# Antibody mutations against an antibiotic biosynthesis monooxygenase

The target, an antibiotic biosynthesis monooxygenase from Hyphomicrobiales: MTEALEIVTFRLKPGKTAGFAAAFAAANEPVSDWLRRQPGFLSRHLAERGNSWIDVVRWQSREDAQAAAEKIMAEIGDYAAFQAIDPESIDMSHALVIASA

The starting antibody Fv, numbered sequentially along each chain: VH: EVQLVESGGGLVQPGKSLKLSCEASGFTFSNNGMHWVRQAPGRGLESVAYINDILAIIKYADAVKGRFTVSRDNAKNLLFLQMNILKSEDTAMYYCARTQNGRSYWGQGTMVTVSS VL: DIQMTQSPSSLPASLGDRVTINCQASQDISDLLNWYQQKPGKAPKLLIYYANNLADGVPSRFSGSGSGRDSSFTISSLESEDIGSYYCQQSDELPSTFGPGTKLEIK

Predicted structure:
Amino acid sequence: MTEALEIVTFRLKPGKTAGFAAAFAAANEPVSDWLRRQPGFLSRHLAERGNSWIDVVRWQSREDAQAAAEKIMAEIGDYAAFQAIDPESIDMSHALVIASA
Amino acid sequence: EVQLVESGGGLVQPGKSLKLSCEASGFTFSNNGMHWVRQAPGRGLESVAYINDILAIIKYADAVKGRFTVSRDNAKNLLFLQMNILKSEDTAMYYCARTQNGRSYWGQGTMVTVSS
Amino acid sequence: DIQMTQSPSSLPASLGDRVTINCQASQDISDLLNWYQQKPGKAPKLLIYYANNLADGVPSRFSGSGSGRDSSFTISSLESEDIGSYYCQQSDELPSTFGPGTKLEIK
């Protein structure tokens, strides 16, 4: 199977969440717990870059990433981490992994 | 360059159906949400529908709930609006639109006229 | 759905005037508010996002302010090209509802 990266960039809603990195990181622990239980999950790196965020999840296959994406909002869409995101700022892409070190 | 081009408008009788399309180019279509917004002649802007596959969000204005369905085909860069049980109040210019990263892109619109 | 109102509904003004348009939301939307300009026969154009940020290519005579339920949009010195309709739009909850619009006309 070819591993896949799921790469999401986004901004937080200003003024409603205080915008603090530590608070957003803590709000994401339940999301990471949910992801760890999904078939094919390998790793997650959530990073802050200026006034935006980069979330990279590595999956065993693109199909595993797709399966998780199809159910994540129904199962945990009400988690605080998702409510903090400005939906107009989201950019999502996928890439196939051809080499790892 | 980003382009959004609506099509499928026309004259239709009350109670009938019409399907609008919006073709997108110049960006990766699947990366964020899309809006349908309408404007009756001489009137203001009114949100109609929203779809975001990433967040699994589909939302409708109250006036169209149960009659309109928004959908998209990301492989073909197409956004759709299925309009059923059309009423004269649905007469408007229909725009597809995308907002991303503090920028907003709109098509030129397609006119829907509901009249007997 | 969040209800949006605007005042005034029609605004005749002279070239060079300072023009202010107000927008109110039915609930706290923080600074999640946009302003659009629409010229006759054209699609809307984004002017202001997050209440006070100028969109790309928008002249500095345009500005916005506000938070919570109340926001305002200002043109510091009206120019003839500013004729058109102006709409606020909340972006806090979907669907992103618009105000009813303000028609700006040159006297």

All structures and effects here are computed, not measured, and real binding may differ.

## Heavy N101D + light Y50F

Problem: What do heavy N101D + light Y50F do to the starting design?

Solution: Predicted binding is reduced, and no reliable pose emerges. Heavy Asn101 only grazed the target, while light Tyr50 hydrogen-bonded to target Asp86 through a hydroxyl that phenylalanine lacks. Either mutation could be responsible.

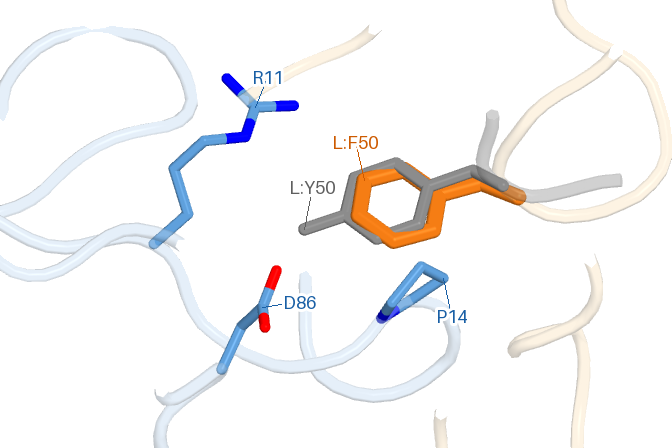
Light Y50F near target Arg11, Pro14 and Asp86, with the old side chain gray, the new orange and the target blue. Throughout, dashed lines are the polar contacts of just the one model drawn; the description keeps to bonds found in a majority of the models.

## Heavy Q100R + N101G

Problem: How does heavy Q100R + N101G in CDR-H3 fare?

Solution: Predicted binding is probably reduced. Heavy Gln100 hydrogen-bonded to the backbone of target Ile90. Arginine may fit poorly, or glycine may loosen the loop, but the pose is too uncertain to tell.

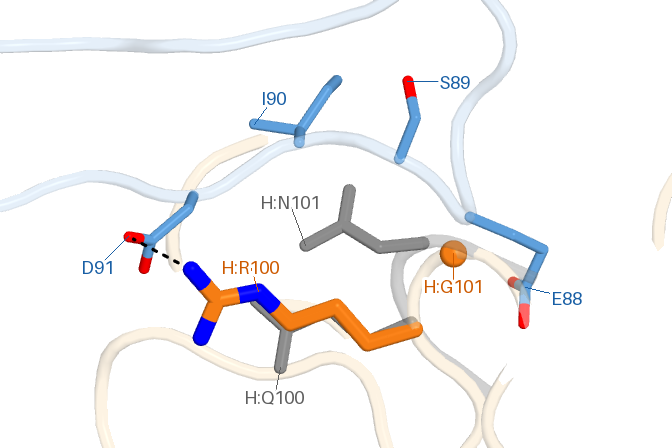
Heavy Q100R + N101G beside target Glu88 to Asp91.

## Heavy I54K

Problem: What follows from heavy I54K in CDR-H2?

Solution: Predicted binding is greatly improved, making this the best design so far. Isoleucine packed against target Ile90 and Met92. Lysine still packs on Met92 and hydrogen-bonds to its backbone, plausibly anchoring this strand. Heavy Asn31 and Leu55 also gain contact with target Met92, and heavy Asn32 bonds to target Asp91.

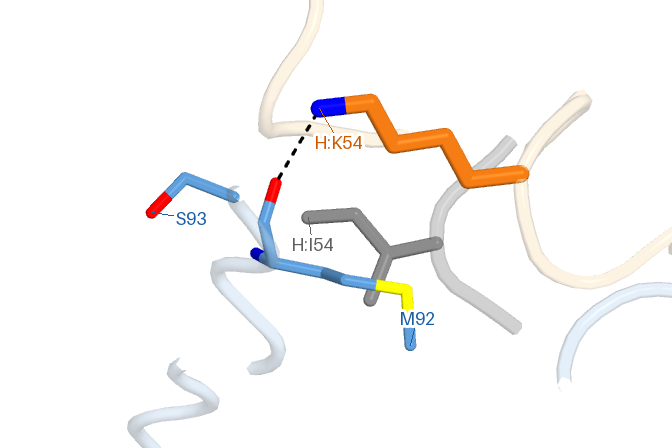
Heavy I54K by target Met92 and Ser93, with the old binder laid onto the new pose.

## Light D92Q

Problem: With heavy Lys54 kept, what does light D92Q in CDR-L3 do?

Solution: Predicted binding is sharply reduced, with no dependable pose. The aspartate formed salt bridges with target Lys13 and Lys16. Glutamine is neutral, so the missing charge is the likely cause.

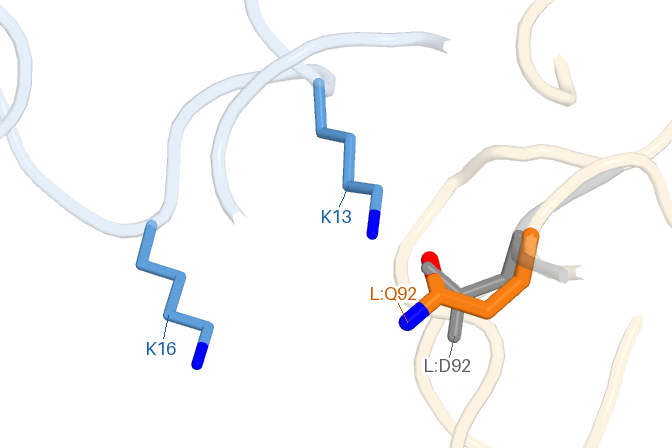
Light D92Q near target Lys13 and Lys16.

## Heavy K54T + N101D

Problem: What is the effect of heavy K54T + N101D?

Solution: Predicted binding is much reduced, and the pose becomes uncertain. Threonine may be too short to replace lysine's bond to target Met92, though heavy Asp101 could share the blame.

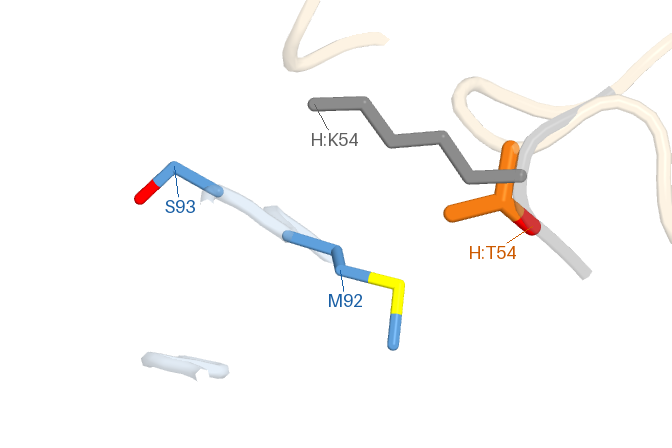
Heavy K54T, laid onto the earlier pose, by target Met92 and Ser93.

## Heavy Q100R + light L32Y

Problem: How do heavy Q100R + light L32Y perform?

Solution: The pair greatly reduces predicted binding and leaves the pose unresolved. Heavy Gln100 bonded to the backbone of target Ser89, and light Leu32 lay against target Lys13, Pro14 and Asp86. Either larger replacement might crowd the interface.

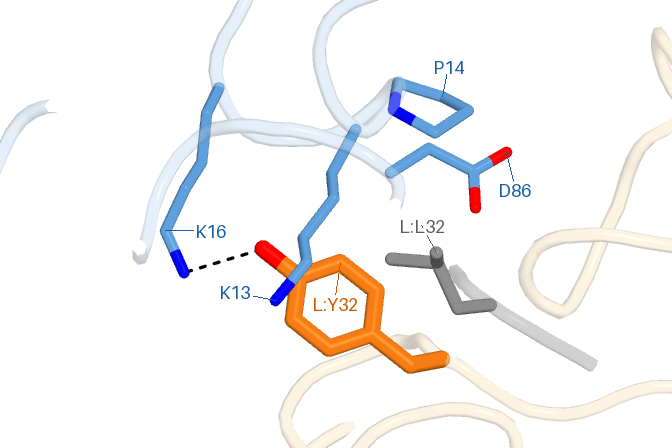
Light L32Y near target Lys13, Pro14, Lys16 and Asp86.

## Heavy Q100L

Problem: What happens with heavy Q100L?

Solution: Predicted binding is strongly reduced, without a reliable pose. Leucine cannot make glutamine's hydrogen bond to the backbone of target Ser89. Together with the arginine variants, this suggests a preference for a neutral polar side chain.

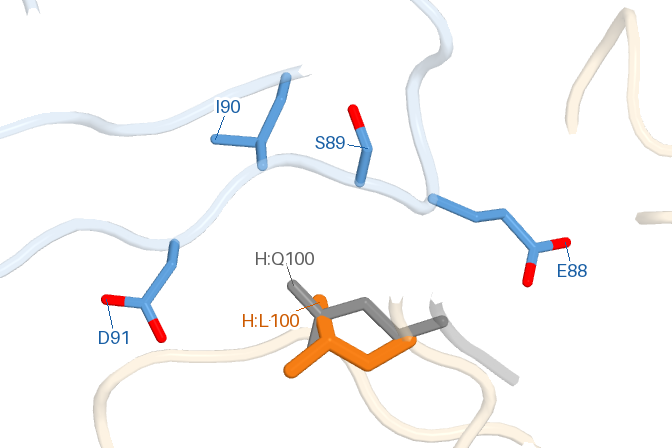
Heavy Q100L beside target Glu88 to Asp91.

## Light S30G

Problem: What does light S30G in CDR-L1 change?

Solution: Predicted binding is improved, and this becomes the best design so far. Glycine gives up serine's hydrogen bond to the backbone of target Gly15, but the light chain gains backbone bonds from Asp28 to target Lys16 and from Asp31 to target Pro14. Removing the side chain may let the loops settle together.

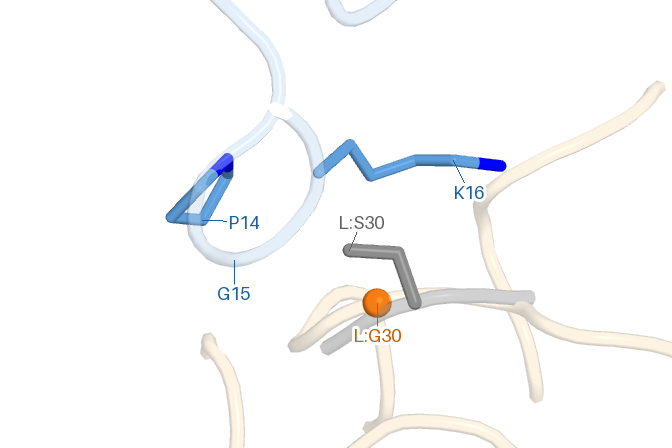
Light S30G near target Pro14, Gly15 and Lys16.

## Heavy N52L + T99N

Problem: With light Gly30 kept, how does heavy N52L + T99N fare?

Solution: Predicted binding is improved, so both join the best design so far. Heavy Asn52 had no stable contact, whereas leucine packs on hydrophobic target Ile90. Heavy Thr99 only brushed target Glu88, whereas asparagine hydrogen-bonds to it. Light Asp28 loses its bond to target Lys16. Neither mutation can be credited alone.

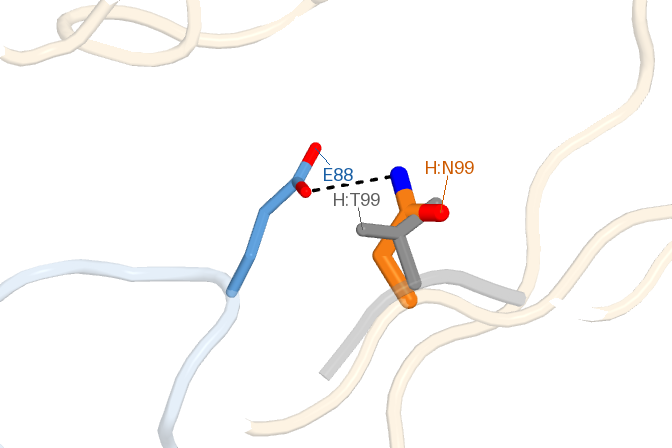
Heavy T99N beside target Glu88.

## Heavy N32Y + L55A

Problem: What comes of adding heavy N32Y + L55A?

Solution: Predicted binding is greatly reduced. Tyrosine loses asparagine's hydrogen bonds to target Ile90 and Asp91. Alanine touches target Ala69 and Glu70 but gives up leucine's packing on Ile90 and Met92. Despite new CDR-H3 contacts, the hold on the target strand appears weakened, by either mutation or both.

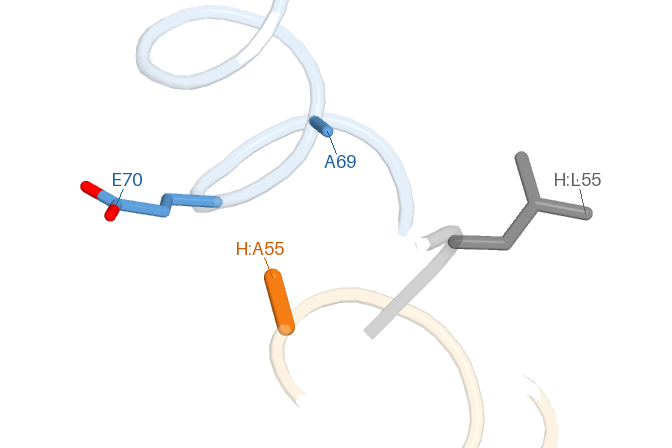
Heavy L55A by target Ala69 and Glu70, with the old binder laid onto the new pose.

## Heavy N31F

Problem: How does heavy N31F in CDR-H1 perform?

Solution: Predicted binding is much reduced, and no clear pose remains. Asparagine hydrogen-bonded to target Asp91 and paired backbones with target Met92. A bulky nonpolar ring cannot replace the side-chain bond and may obstruct the pairing.

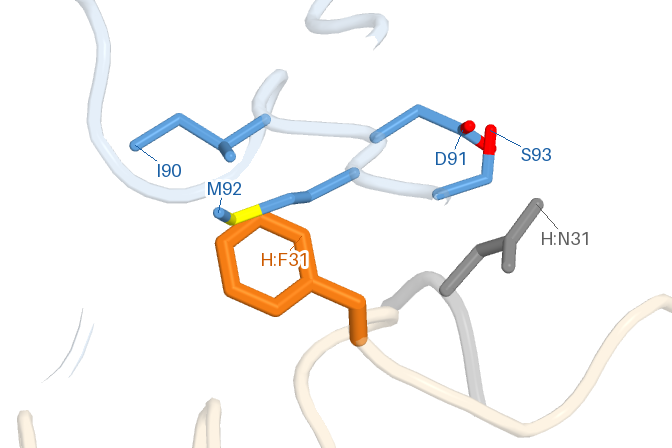
Heavy N31F, laid onto the earlier pose, by target Ile90 to Ser93.

## Light Y50W

Problem: What does light Y50W in CDR-L2 do?

Solution: It reduces predicted binding. Tryptophan keeps tyrosine's packing on target Arg11, Pro14 and Asp86 but loses the hydrogen bond to Asp86, and light Asp31 slips off target Pro14. Packing alone seems insufficient here.

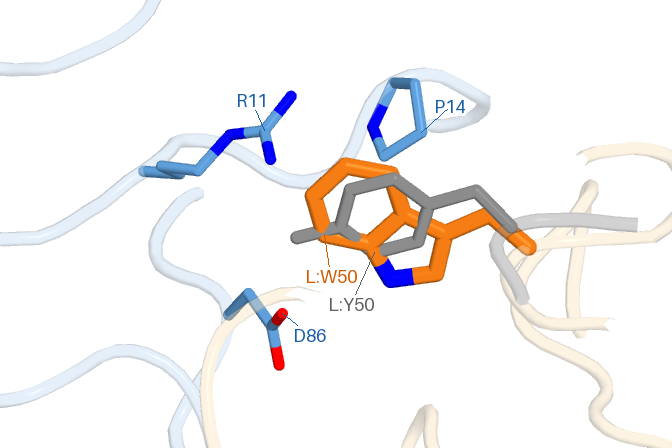
Light Y50W near target Arg11, Pro14 and Asp86.

## Heavy N99G

Problem: What is the effect of heavy N99G?

Solution: Predicted binding is essentially unchanged, so asparagine stays. Its bond to target Glu88 disappears, while light Asp28 regains its bond to target Lys16. The Glu88 bond looks dispensable, hinting that heavy Leu52 mattered more in the earlier paired step.

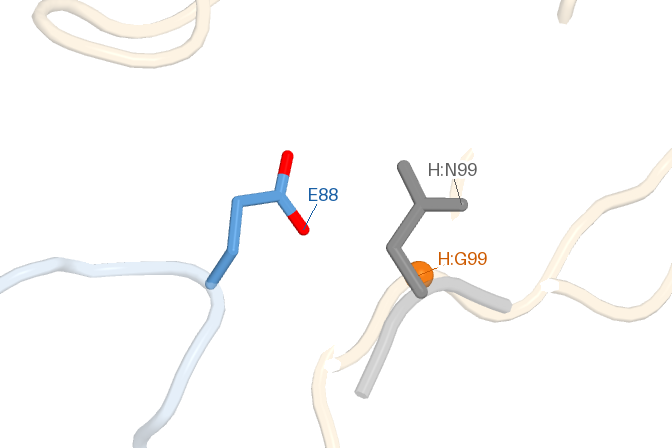
Heavy N99G beside target Glu88.

## Light Y50D

Problem: How does light Y50D fare?

Solution: Predicted binding is about the same, and tyrosine stays. Aspartate trades the bond to target Asp86 for a salt bridge with target Arg11, and light Asp28 again bonds to target Lys16. Unlike phenylalanine or tryptophan, it seems to offer a substitute polar link.

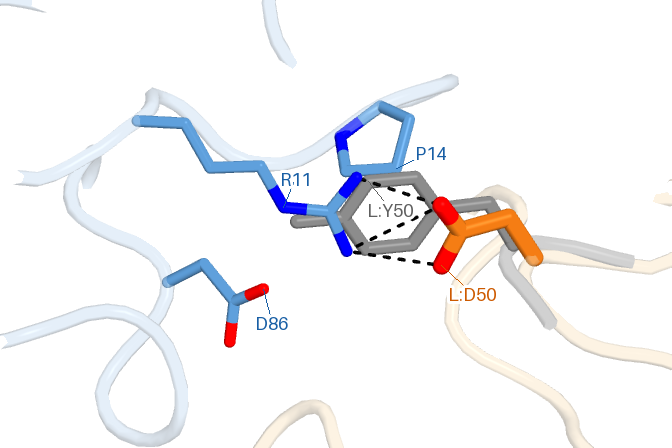
Light Y50D near target Arg11, Pro14 and Asp86.

## Heavy N31K

Problem: What follows from heavy N31K?

Solution: Predicted binding is sharply reduced. Lysine keeps the backbone pairing with target Met92 but rests on Ser93 instead of bonding to Asp91. Heavy Asn32 and Lys54 also lose bonds to the target backbone. Like phenylalanine, lysine may be too large here.

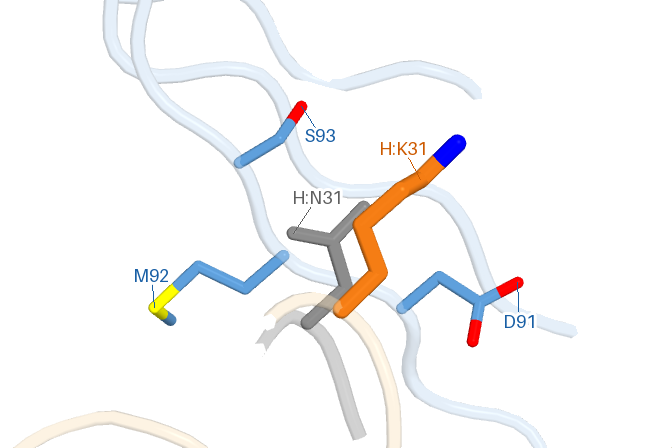
Heavy N31K near target Asp91, Met92 and Ser93.

## Light D28F + L32F

Problem: What do light D28F + L32F do?

Solution: Together they greatly reduce predicted binding. Light Phe28 loses aspartate's faint contact with target Lys16, and light Phe32 touches the same residues as leucine did. These local contacts explain little, but heavy Asn32 and Asn99 lose bonds to target Ile90 and Glu88, perhaps through a shifted pose.

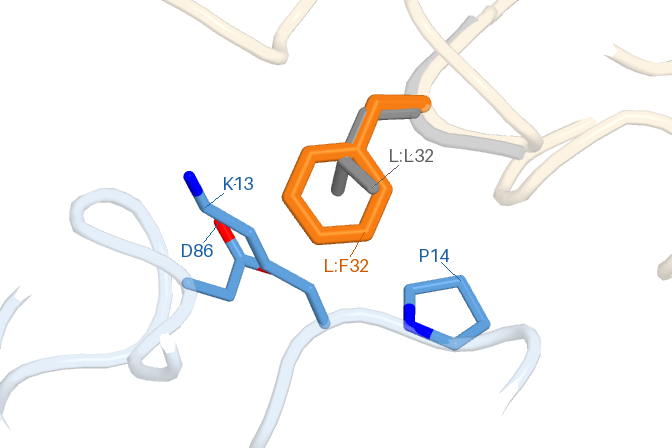
Light L32F near target Lys13, Pro14 and Asp86.

## Heavy K54F

Problem: How does heavy K54F perform?

Solution: Predicted binding is strongly reduced. Phenylalanine packs on target Met92 without lysine's backbone bond, and heavy Asn32 loses its bonds to target Ile90 and Asp91. As with isoleucine and threonine, a long hydrogen-bond donor seems to be what is missing.

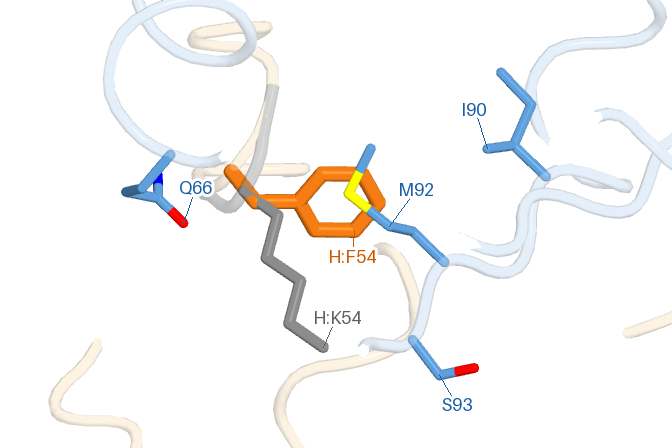
Heavy K54F near target Gln66, Ile90, Met92 and Ser93.

## Light D31F

Problem: What happens with light D31F?

Solution: Predicted binding is effectively unchanged, so aspartate stays. Phenylalanine keeps the packing on target Pro14 and adds Gly15, suggesting that this position does not need its charge.

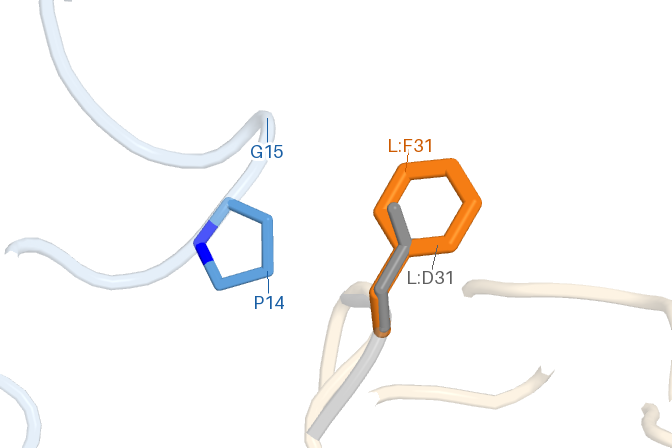
Light D31F beside target Pro14 and Gly15.

## What the predictions favor

The best design overall carries heavy N52L + I54K + T99N and light S30G, and its predicted binding is greatly improved over the start: VH: EVQLVESGGGLVQPGKSLKLSCEASGFTFSNNGMHWVRQAPGRGLESVAYILDKLAIIKYADAVKGRFTVSRDNAKNLLFLQMNILKSEDTAMYYCARNQNGRSYWGQGTMVTVSS VL: DIQMTQSPSSLPASLGDRVTINCQASQDIGDLLNWYQQKPGKAPKLLIYYANNLADGVPSRFSGSGSGRDSSFTISSLESEDIGSYYCQQSDELPSTFGPGTKLEIK

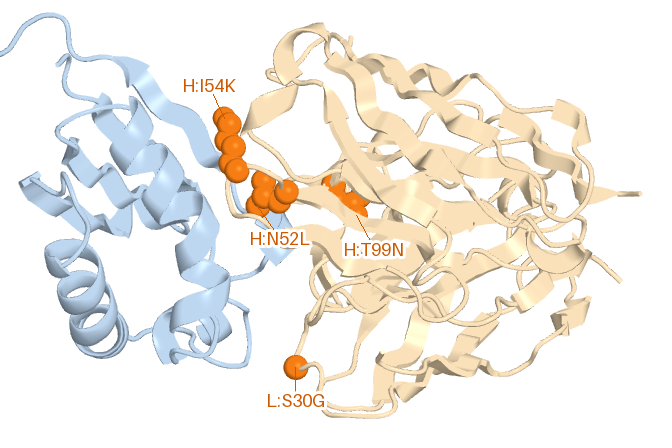
The final complex, with the target pale blue, the binder pale orange and mutated side chains as orange spheres.

Along target Ser89 to Met92, the predictions favor well-fitted hydrogen bonds: asparagine at heavy 31, lysine at heavy 54 and glutamine at heavy 100. Heavy Asn32 adds further bonds, and leucines at heavy 52 and 55 cover target Ile90, though these three positions were changed only in paired steps.

On the light chain, they favor Asp92 facing target Lys13 and Lys16, glycine at 30, and tyrosine or aspartate at 50 to engage target Asp86 or Arg11. Heavy 99 and light 31 appear more tolerant.

They disfavor neutralizing light Asp92, enlarging heavy Asn31, and exchanging polar links for packing alone at heavy 54, heavy 100 or light 50. Aromatics at light 32 also fared poorly, though always alongside another mutation.